# Nanobody edits at the surface of a RelE/ParE family toxin

Target, a bacterial type II toxin-antitoxin system RelE/ParE family toxin: MYEIKIKPSALKEFKKLSDDIKGQIRSKVEQLREEPRHSGVSKLTGRNDVYRMRAGIYGVLFQVDDDEHIVRILSVRKRNKAYK

Starting nanobody (VHH): QVQLVESGGRLVQTGGSLRLSCAASGDTLDIANIGWFRQAPGKEREFVAAINWVFGFTYYADSVAGRFTISRDNAKNTVALQMNSLKPEDTAIYYCAAAGEGSTIYRPDYWGQGTQVTVSS

A model of the two together, with the target as the first chain:
Amino acid sequence: MYEIKIKPSALKEFKKLSDDIKGQIRSKVEQLREEPRHSGVSKLTGRNDVYRMRAGIYGVLFQVDDDEHIVRILSVRKRNKAYK
Amino acid sequence: QVQLVESGGRLVQTGGSLRLSCAASGDTLDIANIGWFRQAPGKEREFVAAINWVFGFTYYADSVAGRFTISRDNAKNTVALQMNSLKPEDTAIYYCAAAGEGSTIYRPDYWGQGTQVTVSS
Repeated sequence: MYEIKIKPSALKEFKKLSDDIKGQIRSKVEQLREEPRHSGVSKLTGRNDVYRMRAGIYGVLFQVDDDEHIVRILSVRKRNKAYK
Repeated sequence: QVQLVESGGRLVQTGGSLRLSCAASGDTLDIANIGWFRQAPGKEREFVAAINWVFGFTYYADSVAGRFTISRDNAKNTVALQMNSLKPEDTAIYYCAAAGEGSTIYRPDYWGQGTQVTVSS
């Protein structure tokens, strides 16, 4: 299983969310433990091993480090922001 | 700086149960993952179990899966290891360990002093 970590700035974003949204994000993040590149995940153009998934109206950015077997959550933001 | 203090190690019989506790203090907001290692006489320290501080995801070594359960205490700054169906090979010094964002629980930054668990035949 991949070890899940969260960047400090992303943790601050996460803590501001309602318990319902936190639960939705936790459920999506749990899937990354077994398969960080499952069909619900999109790779970001121009960034190596950085991916995006959706949790309701929120987008979750994360990095996959296969050498250390880590998924690092980089940001948790509403999807109406551009990710280019 | 994080300080980790283990408690609960003692002598138990084979097939018995034991609960270890680890109290964390200091800059605990820097903890990403916290867990347990053990070291038997003449062996290297080995990973036992860990829990993610934010999401509560758990990780277990194959040798303890199904017998040991890691959890966060209601007090938030403590972590417990429930050990069931204990065997003589579980005899070791058990260390609480913690990893910050920049490291991995398999190579943690912080260590407790250890608590002795002895399982008699």

The site comprised the target's first strand (E3 to I6), the nearby residues E68, I70 and R72, and helical surfaces bearing P8, L11, F14, K15, R26, V29, E30 and R33. The nanobody's CDR3 ran along the strand, CDR2 reached across to the helices, and CDR1 touched target E3. Numbering is sequential along each chain and follows no antibody scheme.

All structures and binding outcomes here were computed, and none was measured. Each mutant was built from, and compared with, the reference, meaning the best design up to that point.

## The CDR3 loop and the tip of CDR2

With I105→L in CDR3, predicted affinity rose. The backbone hydrogen bond to target E3 persisted, and leucine also lay against that residue, perhaps because branching farther from the backbone gave a closer fit. This mutant became the reference.

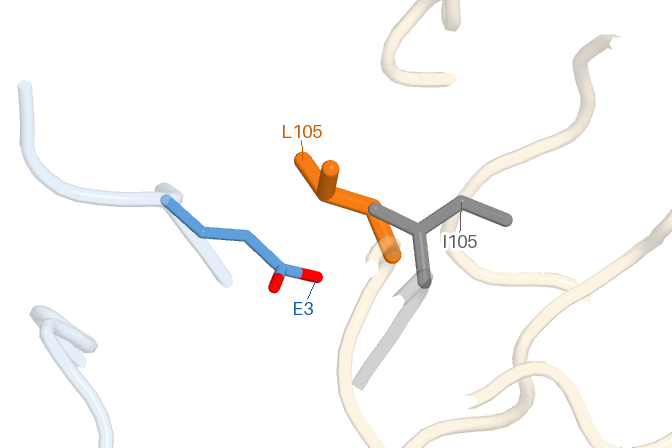
I105→L beside target E3, with the old side chain in gray, the new one in orange and target residues in blue. In every panel, a dashed line is a polar contact in that particular model; the discussion ignores those that don't recur across predictions.

F55→Y/S103→I was predicted to diminish binding sharply. In CDR2, F55 had nestled among target I4, I6, F14, R26 and V29, while the backbone of S103 in CDR3 had bonded to target K5. The mutant could not be placed reliably on the toxin, so contacts could not separate the two edits. Both were dropped.

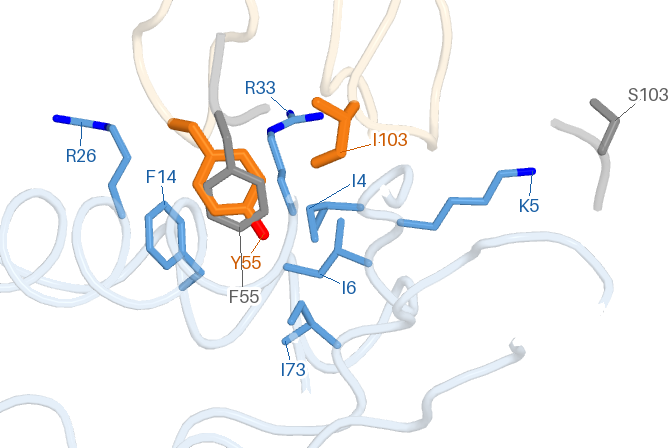
F55→Y/S103→I amid target residues including I4, K5, I6, F14 and R26.

The modelled interaction got weaker with E101→Y/L105→G, both in CDR3. Tyrosine spread over target K5 to P8 and R72, and its backbone bonded to R72 instead of K5. Glycine kept the backbone bond to target E3 but lost leucine's packing. That loss, or glycine's flexibility, may have outweighed the broader aromatic contact. Neither edit was kept.

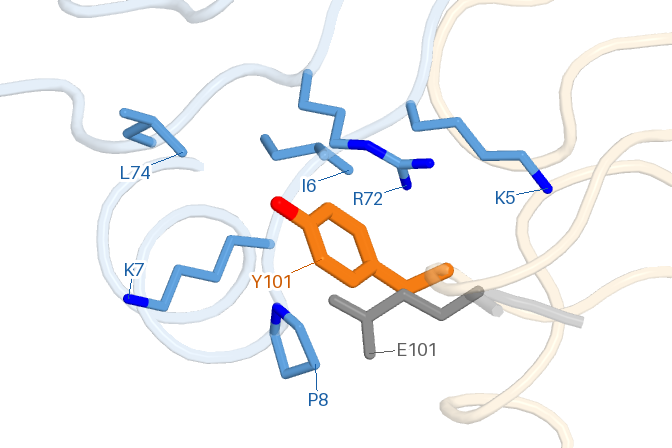
E101→Y near target K5, I6, K7, P8 and R72.

## CDR1 and the rim of the interface

I31→N/S103→Y was predicted to boost binding and became the reference. In CDR1, I31 had lacked a steady partner, whereas asparagine grazed target I6, P8 and L11. Its neighbour D30 now met target L11 and formed a salt bridge with target K15. Y103 simply kept serine's backbone bond to target K5, and E101 lost its own. The new contacts clustered in CDR1, although this mutant could not apportion the credit.

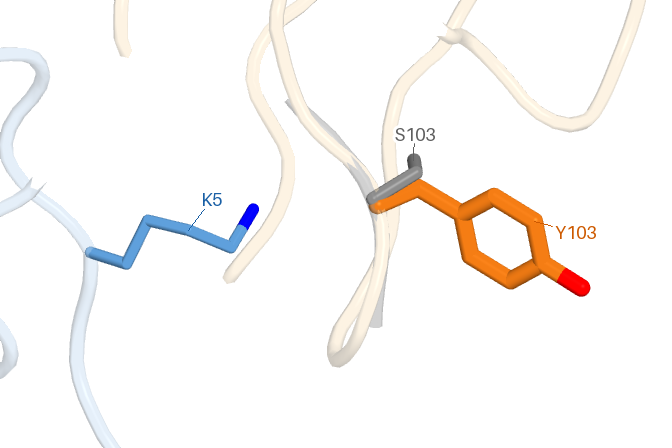
S103→Y next to target K5.

Predicted affinity held level with D30→T/R107→N, which was not adopted. Threonine only skimmed target L11 and K15, and N107 in CDR3 no longer engaged target E68, so both salt bridges disappeared. Meanwhile N31 bonded to the backbone of target I6, and N33 settled against target E3. These gains may have compensated, or the charge pairs may have been worth little, as is common in exposed positions.

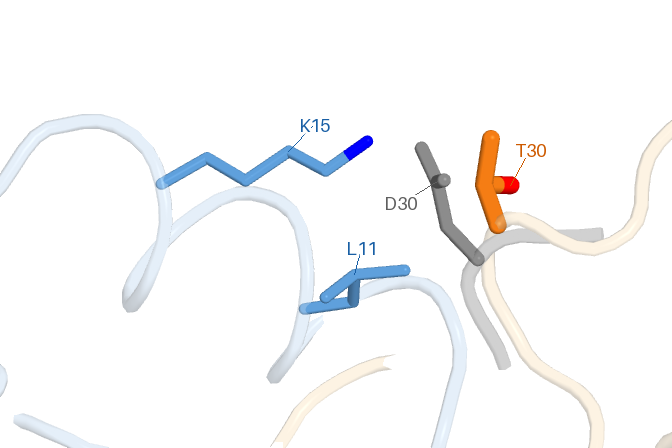
D30→T facing target L11 and K15.

N52→G in CDR2 left the modelled interaction essentially unchanged, and the reference stood. Asparagine's hydrogen bond to the backbone of target I4 vanished, along with some packing elsewhere, while N31 again bonded to the backbone of target I6. The side chain at 52 thus appeared dispensable.

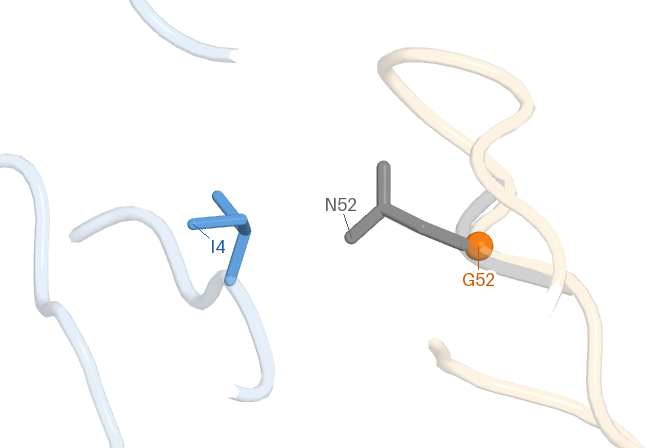
N52→G beside target I4.

## The hydrophobic patch beneath CDR2

Predicted affinity fell steeply with D30→E/F55→Y, and the pair was discarded. Glutamate preserved the salt bridge to target K15 but left L11. Tyrosine retained most of phenylalanine's contacts, losing target I6. These modest changes hardly explained so large a drop. However, both Y55 mutants fared badly, suggesting a cost for putting a hydroxyl into this largely nonpolar patch.

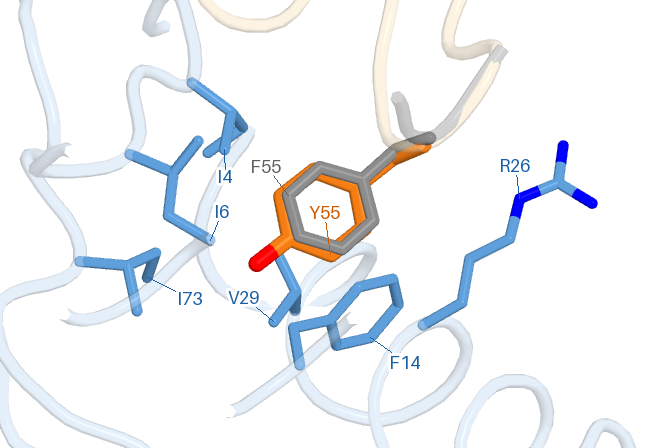
F55→Y among target I4, I6, F14, R26 and V29.

F55→K/L105→K made the modelled interaction much weaker and was also set aside. No dependable binding arrangement emerged. Lysine at 55 would bring a charge among hydrophobic residues and close to target R26, a plausible liability, although the replacement of L105 against target E3 may have contributed.

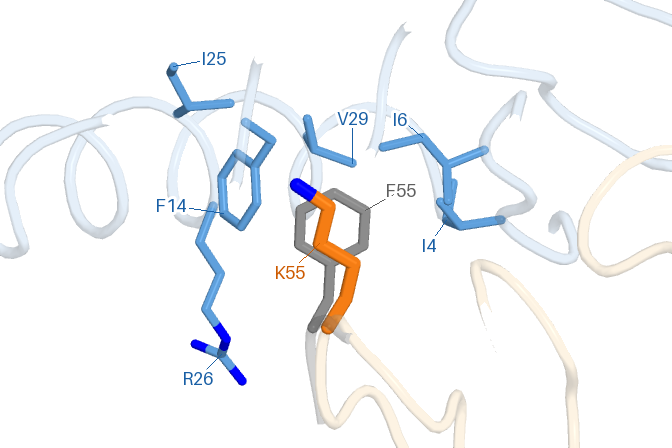
F55→K laid onto the earlier design's pose, with target I4, I6, F14, R26 and V29.

F55→I/G102→D was predicted to diminish binding greatly, leaving the reference in place. Isoleucine kept the backbone bond to target R26 but none of the ring's packing. Position 102 in CDR3 had no stable partner before or after. Hydrophobicity alone was probably insufficient without phenylalanine's reach and flat shape, though aspartate could also have disturbed the CDR3 loop.

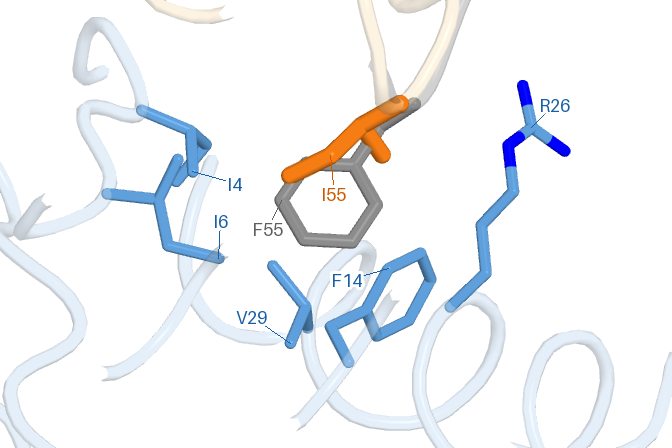
F55→I with target I4, I6, F14, R26 and V29.

## The flanks of CDR2 and the start of CDR3

The modelled interaction got stronger with N52→G/G100→T, which became the reference. As before, G52 gave up the bond to target I4, and N31 gained one to target I6. T100 maintained glycine's backbone bond to target K5. Because N52→G alone had been neutral, the gain pointed to threonine, by itself or together with G52. It added no contact of its own but may have stiffened CDR3 in a shape suited to the strand.

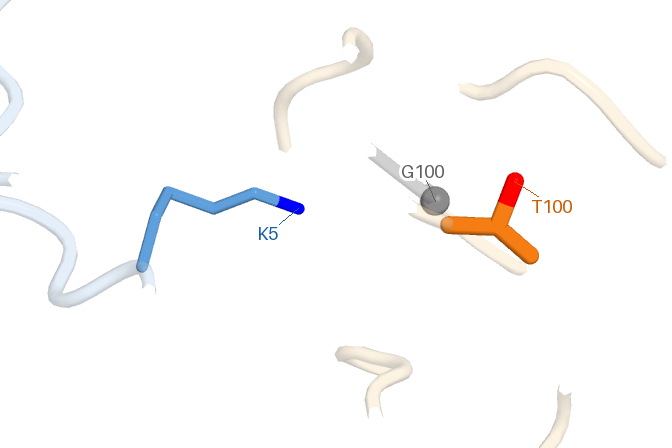
G100→T alongside target K5.

T58→W in CDR2 caused a large fall in predicted affinity and was rejected. Threonine had bonded to target R33 through its backbone, and the mutant's position on the toxin was uncertain. Tryptophan could in principle make the same bond, so its bulk may have displaced the loop.

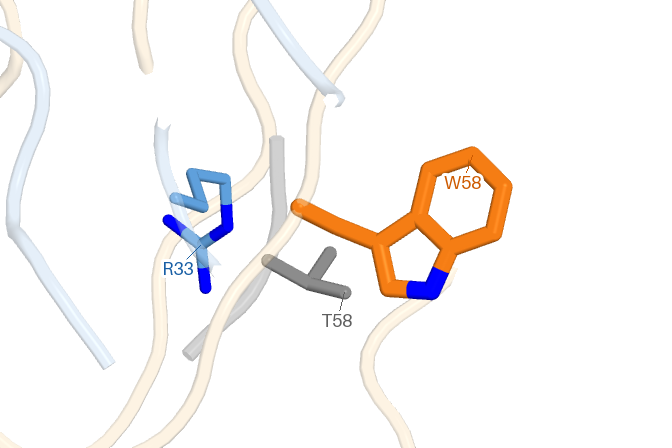
T58→W near target R33.

For F57→T/A99→L, the modelled interaction was far weaker, with no trustworthy placement, and neither edit survived. F57 in CDR2 had spanned target I4, R26, V29, E30 and R33, a surface threonine is too small to cover. Leucine might also have crowded CDR3 where the backbone of A99 had bonded to target K5.

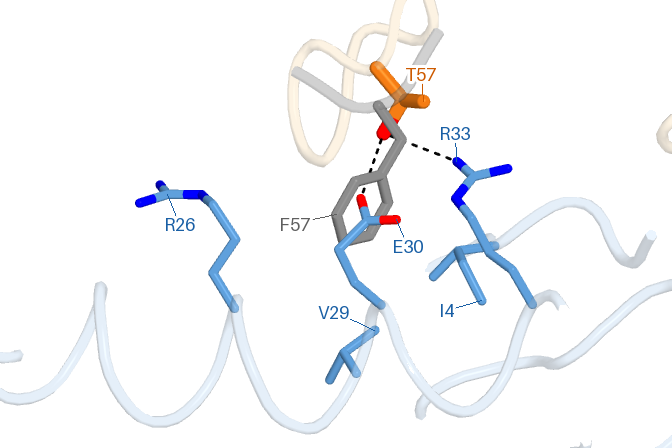
F57→T surrounded by target I4, R26, V29, E30 and R33.

## Along the target's first strand

N33→I/E101→F was predicted to leave binding about the same and was not carried forward. In CDR1, isoleucine replaced hydrogen bonds to target E3 and the I4 backbone with packing against E3. Phenylalanine surrendered the salt bridge to target R72 but covered target K5 to P8, gaining a backbone bond to K5 as A99 lost one. Added packing may have balanced the lost polar contacts.

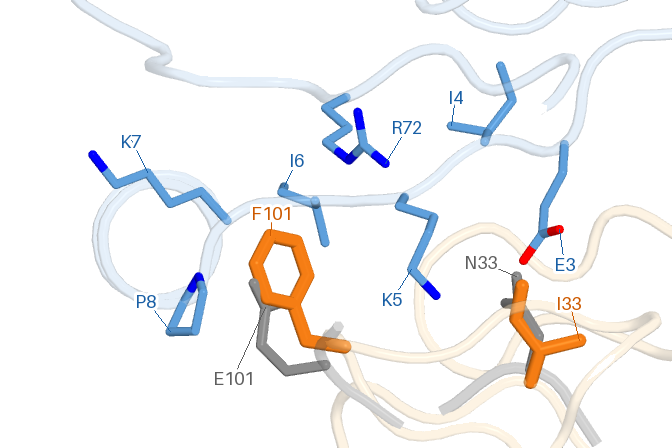
N33→I/E101→F along target E3 to P8, with R72 nearby.

Predicted affinity barely moved with L105→Y, so leucine stayed. Tyrosine reproduced both the backbone bond and the packing at target E3. Neighbouring Y106 gained hydrogen bonds to target E68, while N33 and A99 lost bonds to the strand. Position 105 seemed to have room for a ring without profiting from it.

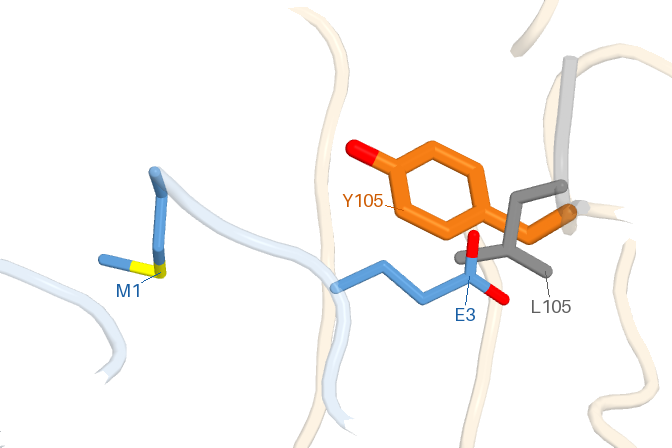
L105→Y beside target M1 and E3.

Y59→R in CDR2 was predicted to diminish binding severely and was not retained. Tyrosine had rested on target E3 and bonded to the backbone of target I4. Arginine merely brushed target M1 and R33, forming no salt bridge with E3, and packing by E101 and L105 also lapsed. A rigid ring with a hydrogen-bonding tip apparently suited the strand better than a flexible cation.

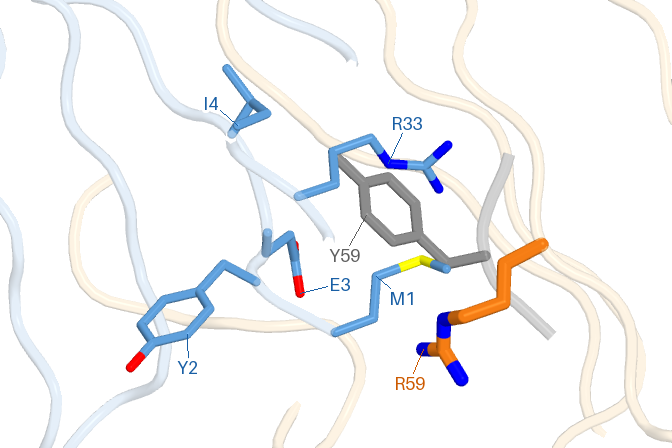
Y59→R near target M1, Y2, E3, I4 and R33.

With N31→I, which restored the starting residue, predicted affinity fell markedly, and N31 was kept. Asparagine had bonded to the backbone of target I6 and touched L11, whereas isoleucine made no lasting contact. The salt bridge from D30 and strand bonds from N33 and A99 also disappeared. This single edit showed that N31 mattered in this background, probably by anchoring CDR1.

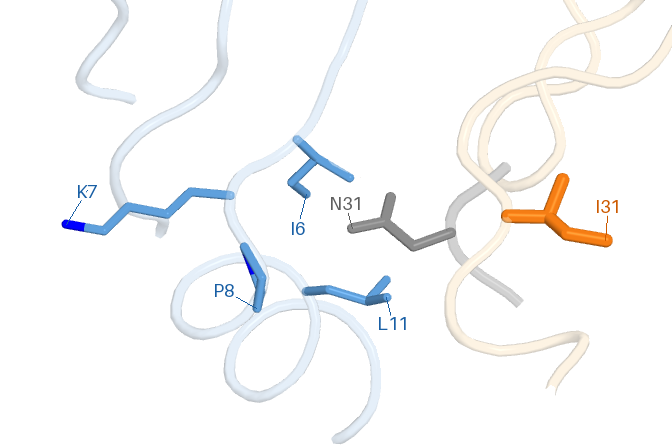
N31→I facing target I6, K7, P8 and L11.

## The assembled interface

The best design carried I31→N/N52→G/G100→T/S103→Y/I105→L. Its predicted affinity was far above that of the starting nanobody, and its interface was modelled with confidence.

Final sequence: QVQLVESGGRLVQTGGSLRLSCAASGDTLDNANIGWFRQAPGKEREFVAAIGWVFGFTYYADSVAGRFTISRDNAKNTVALQMNSLKPEDTAIYYCAAATEGYTLYRPDYWGQGTQVTVSS

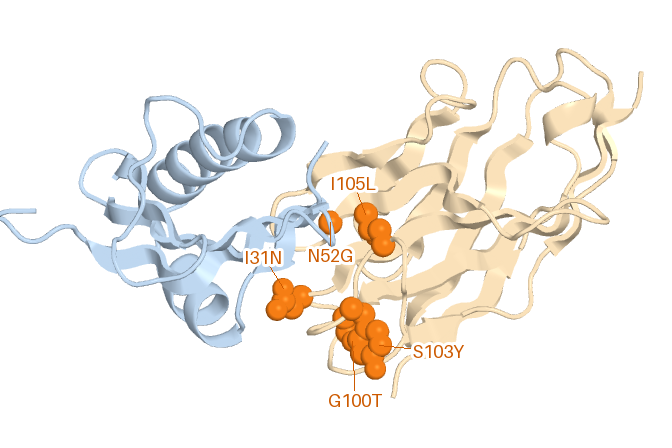
The final complex, with the target in pale blue, the nanobody in pale orange and side chains that differ from the start as orange spheres.

The predictions favor a binder that combines aromatic cover of the hydrophobic patch with hydrogen bonds along the first strand. In CDR2, this means phenylalanine at 55 and 57 over target I4, F14, R26 and V29, a compact threonine at 58, and tyrosine at 59 against target E3 and I4. In CDR1, the small amide of N31 suits the backbone of target I6. In CDR3, the predictions favor backbone bonds to target E3 and K5, threonine at 100, and leucine or tyrosine at 105. The contribution of Y103 was never isolated.

Position 52 tolerated glycine, and the salt bridges to target K15, E68 and R72 could be traded in paired edits without predicted loss. The predictions argue against tryptophan at 58, arginine at 59 and isoleucine at 31. They also disfavor replacing F55 or F57, or putting glycine at 105, although those edits were tested only alongside others.